# Side-chain replacements in a nanobody against a UPF0758 protein

The target was a UPF0758 domain-containing protein from Methanomicrobia.

Target sequence: MDNSKDSITILDLPPNEKPRERLAKVGEKNLSNAELLAIILRTGSKGNTAIDLATNLLRKYNGDMKQLFSADIQELSKIKGIGLAKAAQIKACFELARRMFEKKSIFKRL

Starting nanobody, numbered sequentially along its chain: QVQLVESGGGLVQAGGSLRLSCAASGITISLYFMAWYRQDPGKQRALVARISDGGSTNYDDSVKGRFTISRDNAKNTVHLQMNSLKPEDTAVYYCNAFDLVKGRRYWGQGTQVTVSS

Structure prediction before any mutation:
Amino acid sequence: MDNSKDSITILDLPPNEKPRERLAKVGEKNLSNAELLAIILRTGSKGNTAIDLATNLLRKYNGDMKQLFSADIQELSKIKGIGLAKAAQIKACFELARRMFEKKSIFKRL
Amino acid sequence: QVQLVESGGGLVQAGGSLRLSCAASGITISLYFMAWYRQDPGKQRALVARISDGGSTNYDDSVKGRFTISRDNAKNTVHLQMNSLKPEDTAVYYCNAFDLVKGRRYWGQGTQVTVSS
């Protein structure tokens, strides 16, 4: 059974490790985009964890972070599970990053 | 100084097609994300379609398969091909340019699209 993933259920998995705890253990460079977004979103919604919401958000934009970056707050707020509060968290995060690029920091242009 | 001018709107019967054009001046669109938004009476502008500076696209679910956004960087224009039009597509359509680096958005004055039954 140790090489089969076909029968794995949520009850068979080890206790999940929250993205915030993984960040503290392994650093932000070792988290997926979904994990990083889950931290920004903080909580899930009805029937979905924050990681589920983050994954769905990335799928909406085909994994294209520049498309996600360019979305306005109304566009983000239309996505199931993403209300004004979560959309504002995303936009605030991206605006802080944009300001670093505008000042010609070591970050590359998006 | 930055100007986006839409054209190609008008009255069309359901099932018909229109091609919207947006001519830009004062910016070089090759450096911009270009988009079409629509505005229904009493509502905020909503995304219809967006094309990145690299050509990747994103569409509102209601228009997927019917509308196509494209850019012509040499002519400094962006287009929206609107096929299989429905009465619910009736709205004012706005061209939008977004500078990811400076965080600035520019808007055209809009063009009316009216789809009759």

All structures and binding outcomes here were computed by a structure prediction model, and none was measured.

## 1. N58H, V101I, K102T

In the binder's CDR2, Asn58 rested against target Tyr61, while CDR3 residues Val101 and Lys102 hydrogen-bonded through their backbones to target Arg98. Swapping in these replacements gave a stronger predicted binder, which became the reference, the design to beat.

The backbone bonds survived. His58 also reached target Lys60, and Ile101 packed against target Glu102, Ser105 and Arg109. The larger side chains probably covered more surface.

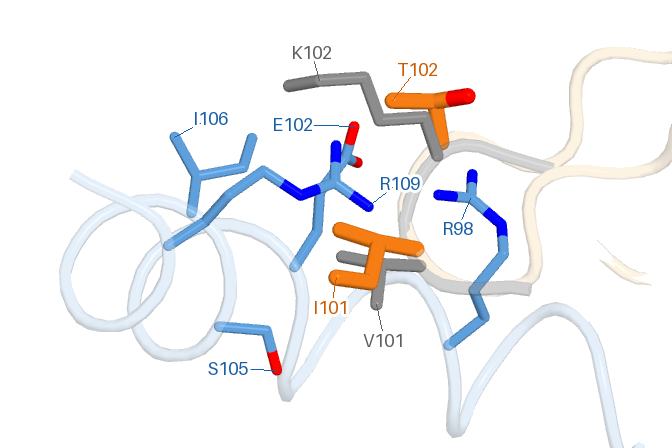
V101I and K102T near target Arg98, Glu102, Ser105 and Arg109, with old side chains gray, new ones orange and target residues blue. Here and below, any dashes link polar atoms that lie close in one sampled model; only those that persist from model to model count as bonds in the text.

## 2. F33L, R50L, H58Y

Phe33 in CDR1 lay against target Lys66, Gln67 and Ser70, and His58 against Lys60 and Tyr61. Arg50 in CDR2 hydrogen-bonded to target Gln67 and Ser70 and formed a salt bridge with Glu75. This mutant was predicted to engage the target far less tightly than the reference.

No reliable complex emerged. Leucine cannot supply arginine's charge or side-chain hydrogen bonds, a plausible cause.

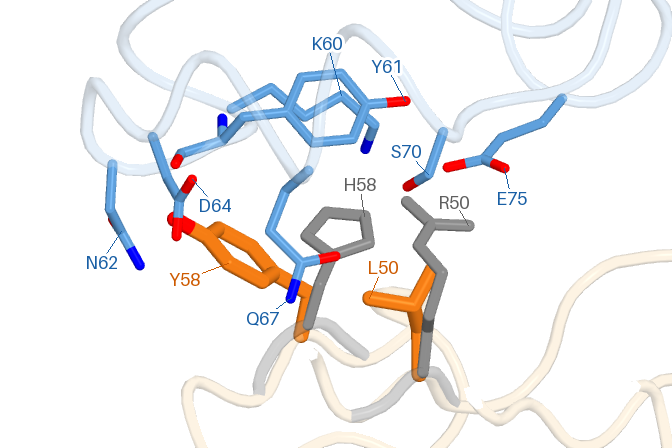
R50L and H58Y superimposed on the reference pose, near target Tyr61, Gln67 and Glu75.

## 3. D53I, F98L, D99E

Binder Asp53 (CDR2) and Asp99 (CDR3) formed salt bridges with target Lys66 and Arg109, respectively. Binder Phe98 (CDR3) covered target Phe69 and Ser70. In predicted binding, the reference held a large advantage.

The mutant's placement was uncertain. Isoleucine removed the charge facing target Lys66, which may have mattered most.

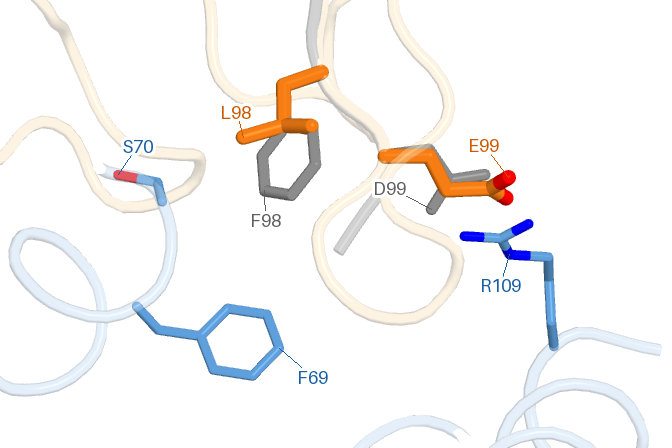
F98L and D99E overlaid on the reference pose, beside target Phe69, Ser70 and Arg109.

## 4. F33Y, R50Y, T102W

Binder Phe33 and Arg50 both met target Gln67 and Ser70, with Arg50 also pairing with Glu75. Thr102 bonded through its backbone to target Arg98. The computed effect on binding was strongly detrimental.

The model found no dependable arrangement. Tyrosine can donate a hydrogen bond, but probably could not stand in for arginine's charge.

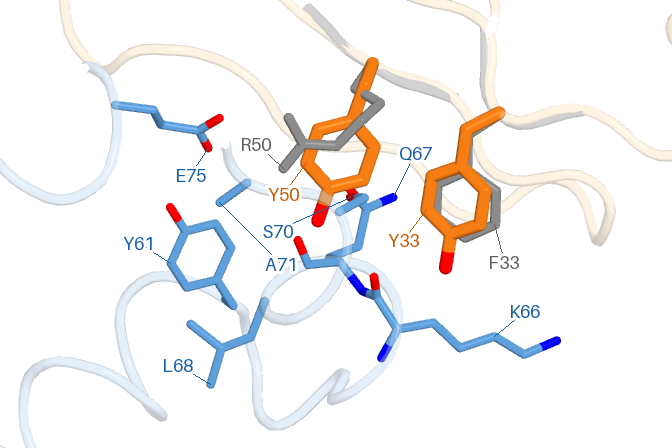
F33Y and R50Y placed on the reference pose, near target Lys66, Gln67, Ser70 and Glu75.

## 5. H58W, L100Q, G103E

His58 contacted target Lys60 and Tyr61. In CDR3, Leu100 sat against target Lys66 and Phe69, and Gly103 grazed Arg98. With these replacements, predicted affinity fell sharply.

No trustworthy pose remained. Polar glutamine may have been a poor partner for the ring of target Phe69.

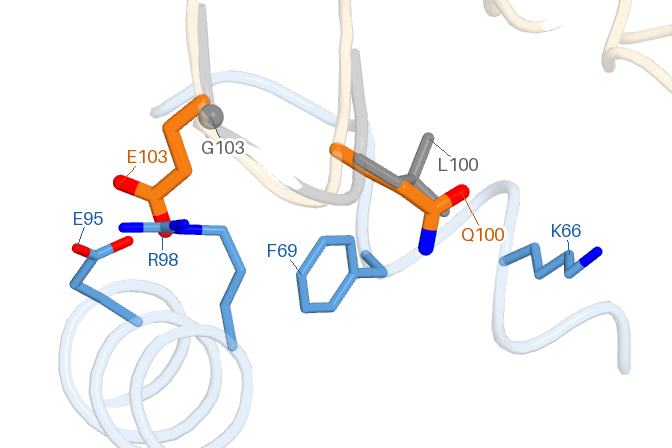
L100Q and G103E superimposed on the reference pose, near target Lys66, Phe69 and Arg98.

## 6. F33I, S52T, L100Y

Phe33 lay against target Lys66, Gln67 and Ser70, Ser52 in CDR2 brushed Gln67, and Leu100 contacted Lys66 and Phe69. The replacements yielded a tighter predicted binder, the new reference.

Tyr100 kept leucine's packing and added a hydrogen bond to target Lys66, while Thr52 settled against Gln67. These gains apparently outweighed Ile33's weaker contact and the loss of Arg50's hydrogen bond to target Ser70.

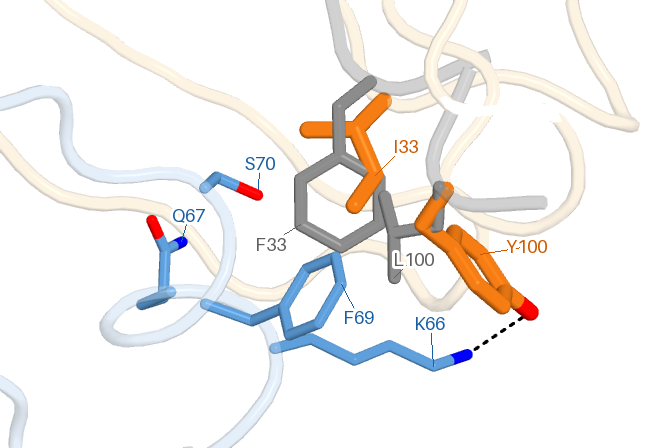
L100Y and F33I beside target Lys66, Gln67, Phe69 and Ser70.

## 7. Y100G, T102P, R105Q

Within CDR3, Tyr100 engaged target Lys66 and Phe69, Thr102 bonded to Arg98, and binder Arg105 hydrogen-bonded to the backbone of target Ser70. Swapping in this set left a much weaker predicted binder.

The nanobody shifted, bringing Pro102 against target Asn16. Glycine has no side chain and proline no backbone NH, so the loop probably lost its original anchors.

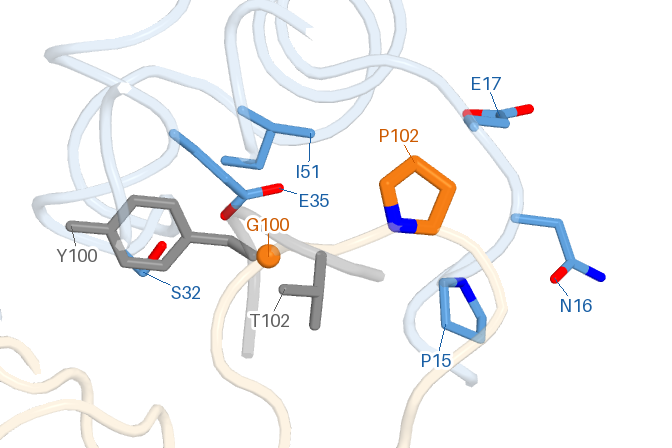
Y100G and T102P, with the reference laid onto the mutant's pose, near target Asn16, Ser32, Glu35 and Ile51.

## 8. L31K, Y32L, F98L

CDR1 residues Leu31 and Tyr32 had no lasting target contact, while Phe98 covered target Phe69 and Ser70. The mutant was predicted to engage the target more tightly and became the reference.

Leu98 kept the same partners, and Lys31 and Leu32 still made no steady contact, so the contacts did not explain the gain. Leucine's acceptance here suggested that D53I or D99E had hurt mutant 3, although the background differed.

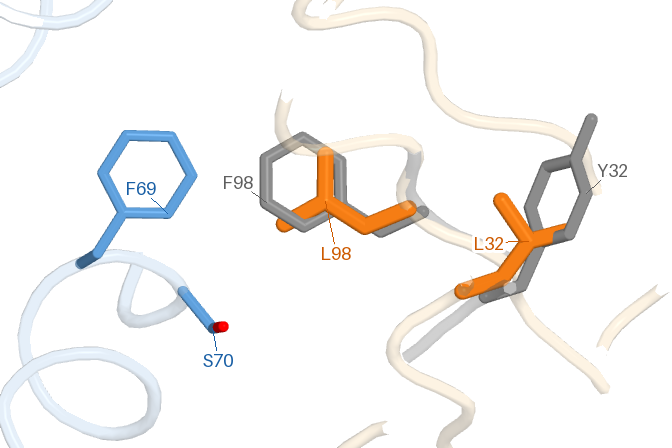
F98L and Y32L, shown with target Phe69 and Ser70.

## 9. T52G, Y100K, R105Y

Binder Thr52 touched target Gln67, Tyr100 engaged Lys66 and Phe69, and binder Arg105 bonded to the target's Ser70 backbone. The binding prediction heavily favored the reference.

The complex could not be placed with confidence. Lys100 would bring positive charge toward target Lys66, a possible source of repulsion.

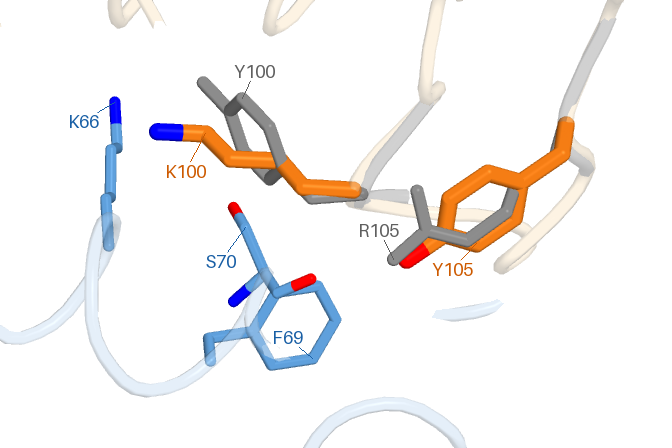
Y100K and R105Y overlaid on the reference pose, near target Lys66, Phe69 and Ser70.

## 10. I33H, H58T, I101E

Ile33 skimmed target Lys66 and Ser70, His58 now spanned Lys60, Tyr61 and Gln67, and Ile101 bonded through its backbone to Arg98. The modelled effect on binding was very unfavorable.

His33 packed against target Lys66 and Glu101 kept the backbone bond, but Thr58 retained only Gln67. Binder Asp61 lost its salt bridge to target Lys60, and Tyr100 its hydrogen bond to Lys66. Shrinking residue 58 may have loosened that edge of the interface.

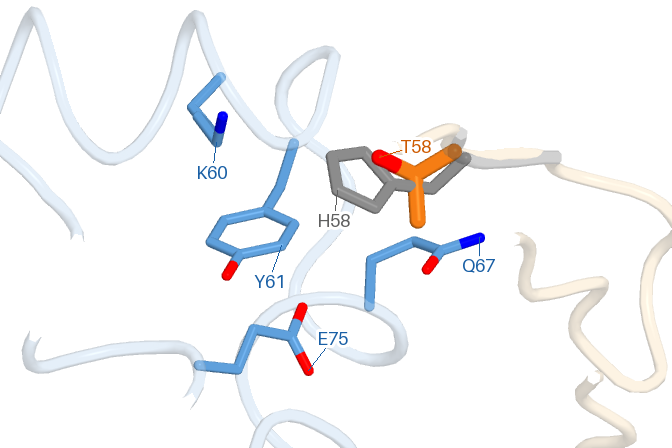
H58T beside target Lys60, Tyr61 and Gln67.

## 11. D53Q, L98S, R105H

Binder Asp53 paired with target Lys66, Leu98 covered Phe69 and Ser70, and binder Arg105 bonded to the target's Ser70 backbone. Once these were replaced, predicted affinity dropped steeply.

Gln53 touched target Lys66 without a salt bridge, while Ser98 and His105 lost steady contact, probably being too short. A new hydrogen bond from His58 to target Glu75 did not appear to compensate.

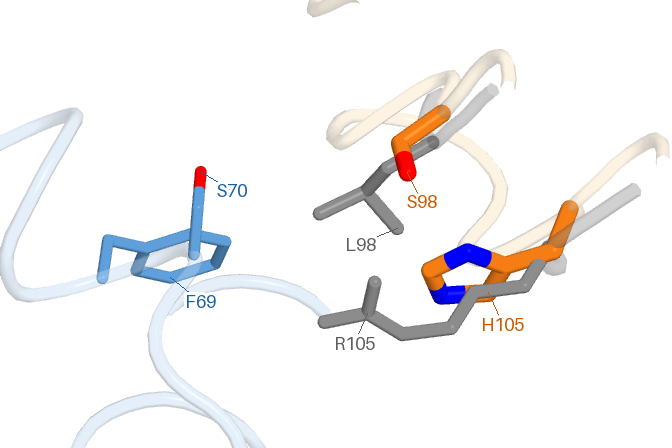
L98S and R105H with target Phe69 and Ser70.

## 12. L98N, I101Q, G103F

Leu98 rested on target Phe69 and Ser70, Ile101 bonded to Arg98, and Gly103 grazed it. These replacements yielded a far looser binder in the prediction.

Phe103 packed against target Phe69 and Arg98, but Asn98 made only slight contact and Gln101 none that lasted. Binder Thr102 and Arg105 also lost their hydrogen bonds. The added ring may have displaced the loop.

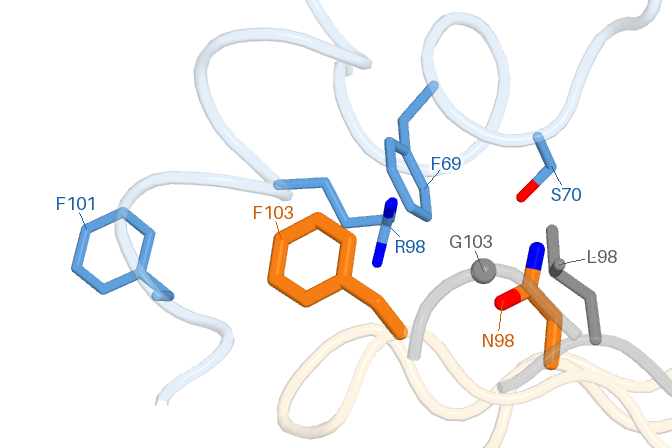
G103F and L98N near target Phe69, Ser70 and Arg98.

## 13. T52D, S56H, Y100H

In CDR2, Thr52 contacted target Gln67, and Ser56 hydrogen-bonded to Asp64 and Gln67. Tyr100 engaged target Lys66 and Phe69. Swapping in this set gave a weaker predicted binder.

Asp52 touched target Lys66 but sat near the like-charged Asp64. His56 kept only its backbone bond to target Gln67, and His100 only the packing on Phe69. Repulsion and lost hydrogen bonds likely both contributed.

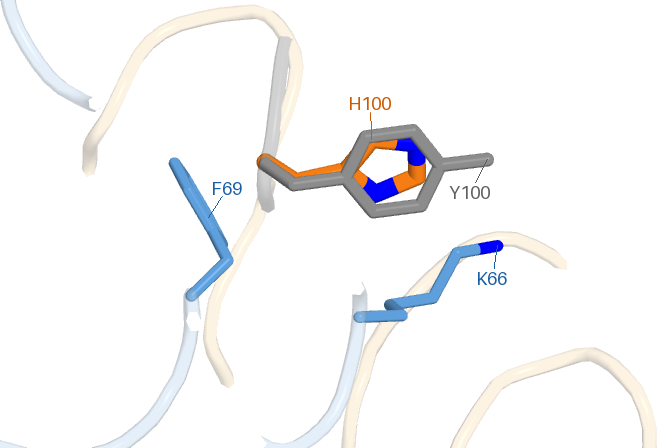
Y100H beside target Lys66 and Phe69.

## 14. R50N, H58W, T102Y

Arg50 engaged target Gln67, Ser70 and Glu75, His58 spanned Lys60, Tyr61 and Gln67, and Thr102 bonded to Arg98. The mutant was expected to bind much less tightly than the reference.

Asn50 hydrogen-bonded to target Gln67 and Ser70, Trp58 bonded to the Lys60 backbone, and Tyr102 added packing on target Glu102 and Lys103. However, the salt bridges to target Glu75 and Lys60 disappeared, suggesting that neutral contacts could not replace them.

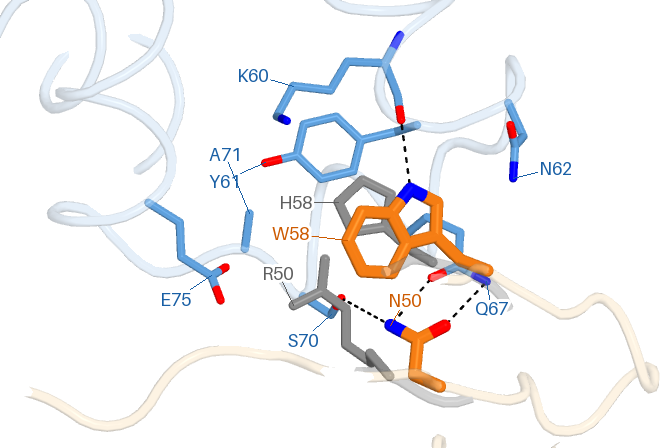
H58W and R50N near target Lys60, Tyr61, Gln67, Ser70 and Glu75.

## 15. R50N, D53S, I101V

Binder Arg50 and Asp53 formed salt bridges with target Glu75 and Lys66, respectively, and Ile101 bonded to Arg98. In computed binding, the reference was far ahead.

No credible pose was found. Valine had supported the backbone bond in the starting design, so the lost charges were the likelier cause.

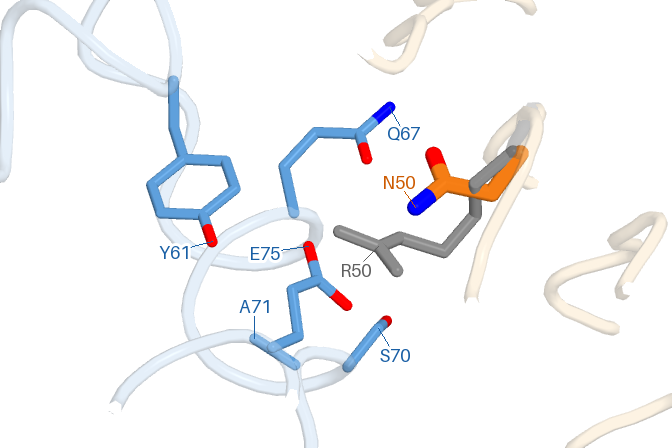
R50N superimposed on the reference pose, near target Gln67, Ser70 and Glu75.

## 16. T52S, H58N, T102S

Thr52 packed against target Gln67, His58 against Lys60, Tyr61 and Gln67, and Thr102 bonded to Arg98. The predicted effect on binding was detrimental.

Ser102 kept the backbone bond, but Ser52 only brushed target Asp64 and Gln67. Asn58 traded packing on target Lys60 for a hydrogen bond to its backbone. The smaller side chains probably fitted less snugly.

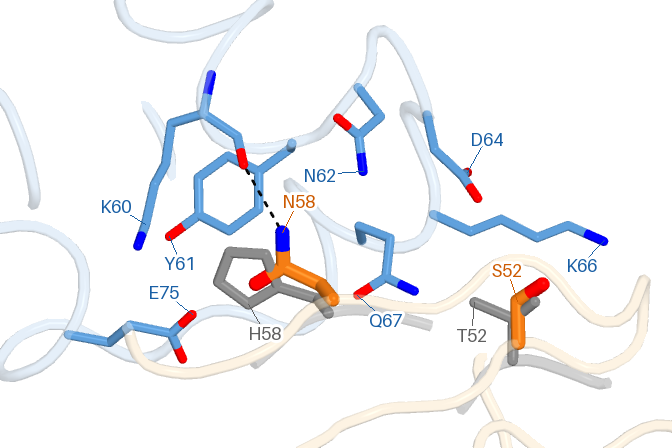
H58N and T52S near target Lys60, Tyr61, Asp64 and Gln67.

## What the predictions favored

The best design was mutant 8, which also carried the replacements from mutants 1 and 6. It had a confidently modelled interface and far better predicted binding than the start.

Final sequence: QVQLVESGGGLVQAGGSLRLSCAASGITISKLIMAWYRQDPGKQRALVARITDGGSTHYDDSVKGRFTISRDNAKNTVHLQMNSLKPEDTAVYYCNALDYITGRRYWGQGTQVTVSS

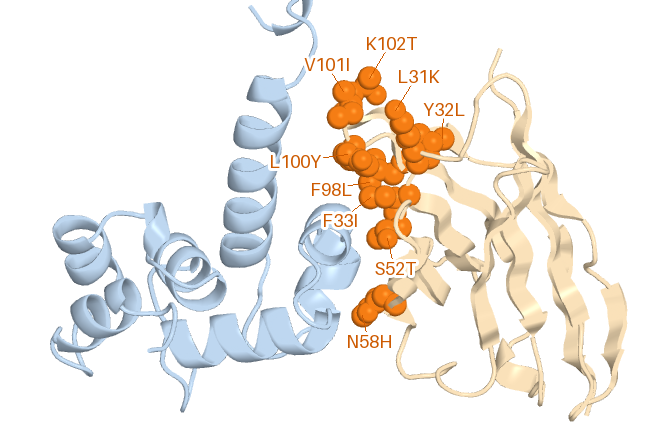
The final complex, with the target pale blue, the binder pale orange and side chains differing from the start as orange spheres.

Because replacements always came in groups, preferences at single positions remained inferences. In CDR2, the predictions favored complementary charges: Arg50 opposite target Glu75 and Asp53 opposite Lys66. Every mutant that replaced either fared far worse. Around target Gln67, they favored compact, polar Thr52 and Ser56, with His58 extending over target Lys60 and Tyr61.

In CDR3, the predictions favored hydrophobic cover for target Phe69, supplied by Leu98 and Tyr100, with the tyrosine also hydrogen-bonding to Lys66. Binder Arg105 offered the reach to bond with the target's Ser70 backbone. Binder positions 101 and 102 held target Arg98 through their backbones, with isoleucine and threonine in the best design.

The features to avoid, by these predictions, were lost salt bridges, small polar residues at binder position 98, glycine or lysine at 100, an acid near target Asp64, and bulk that gained packing at the expense of existing polar contacts.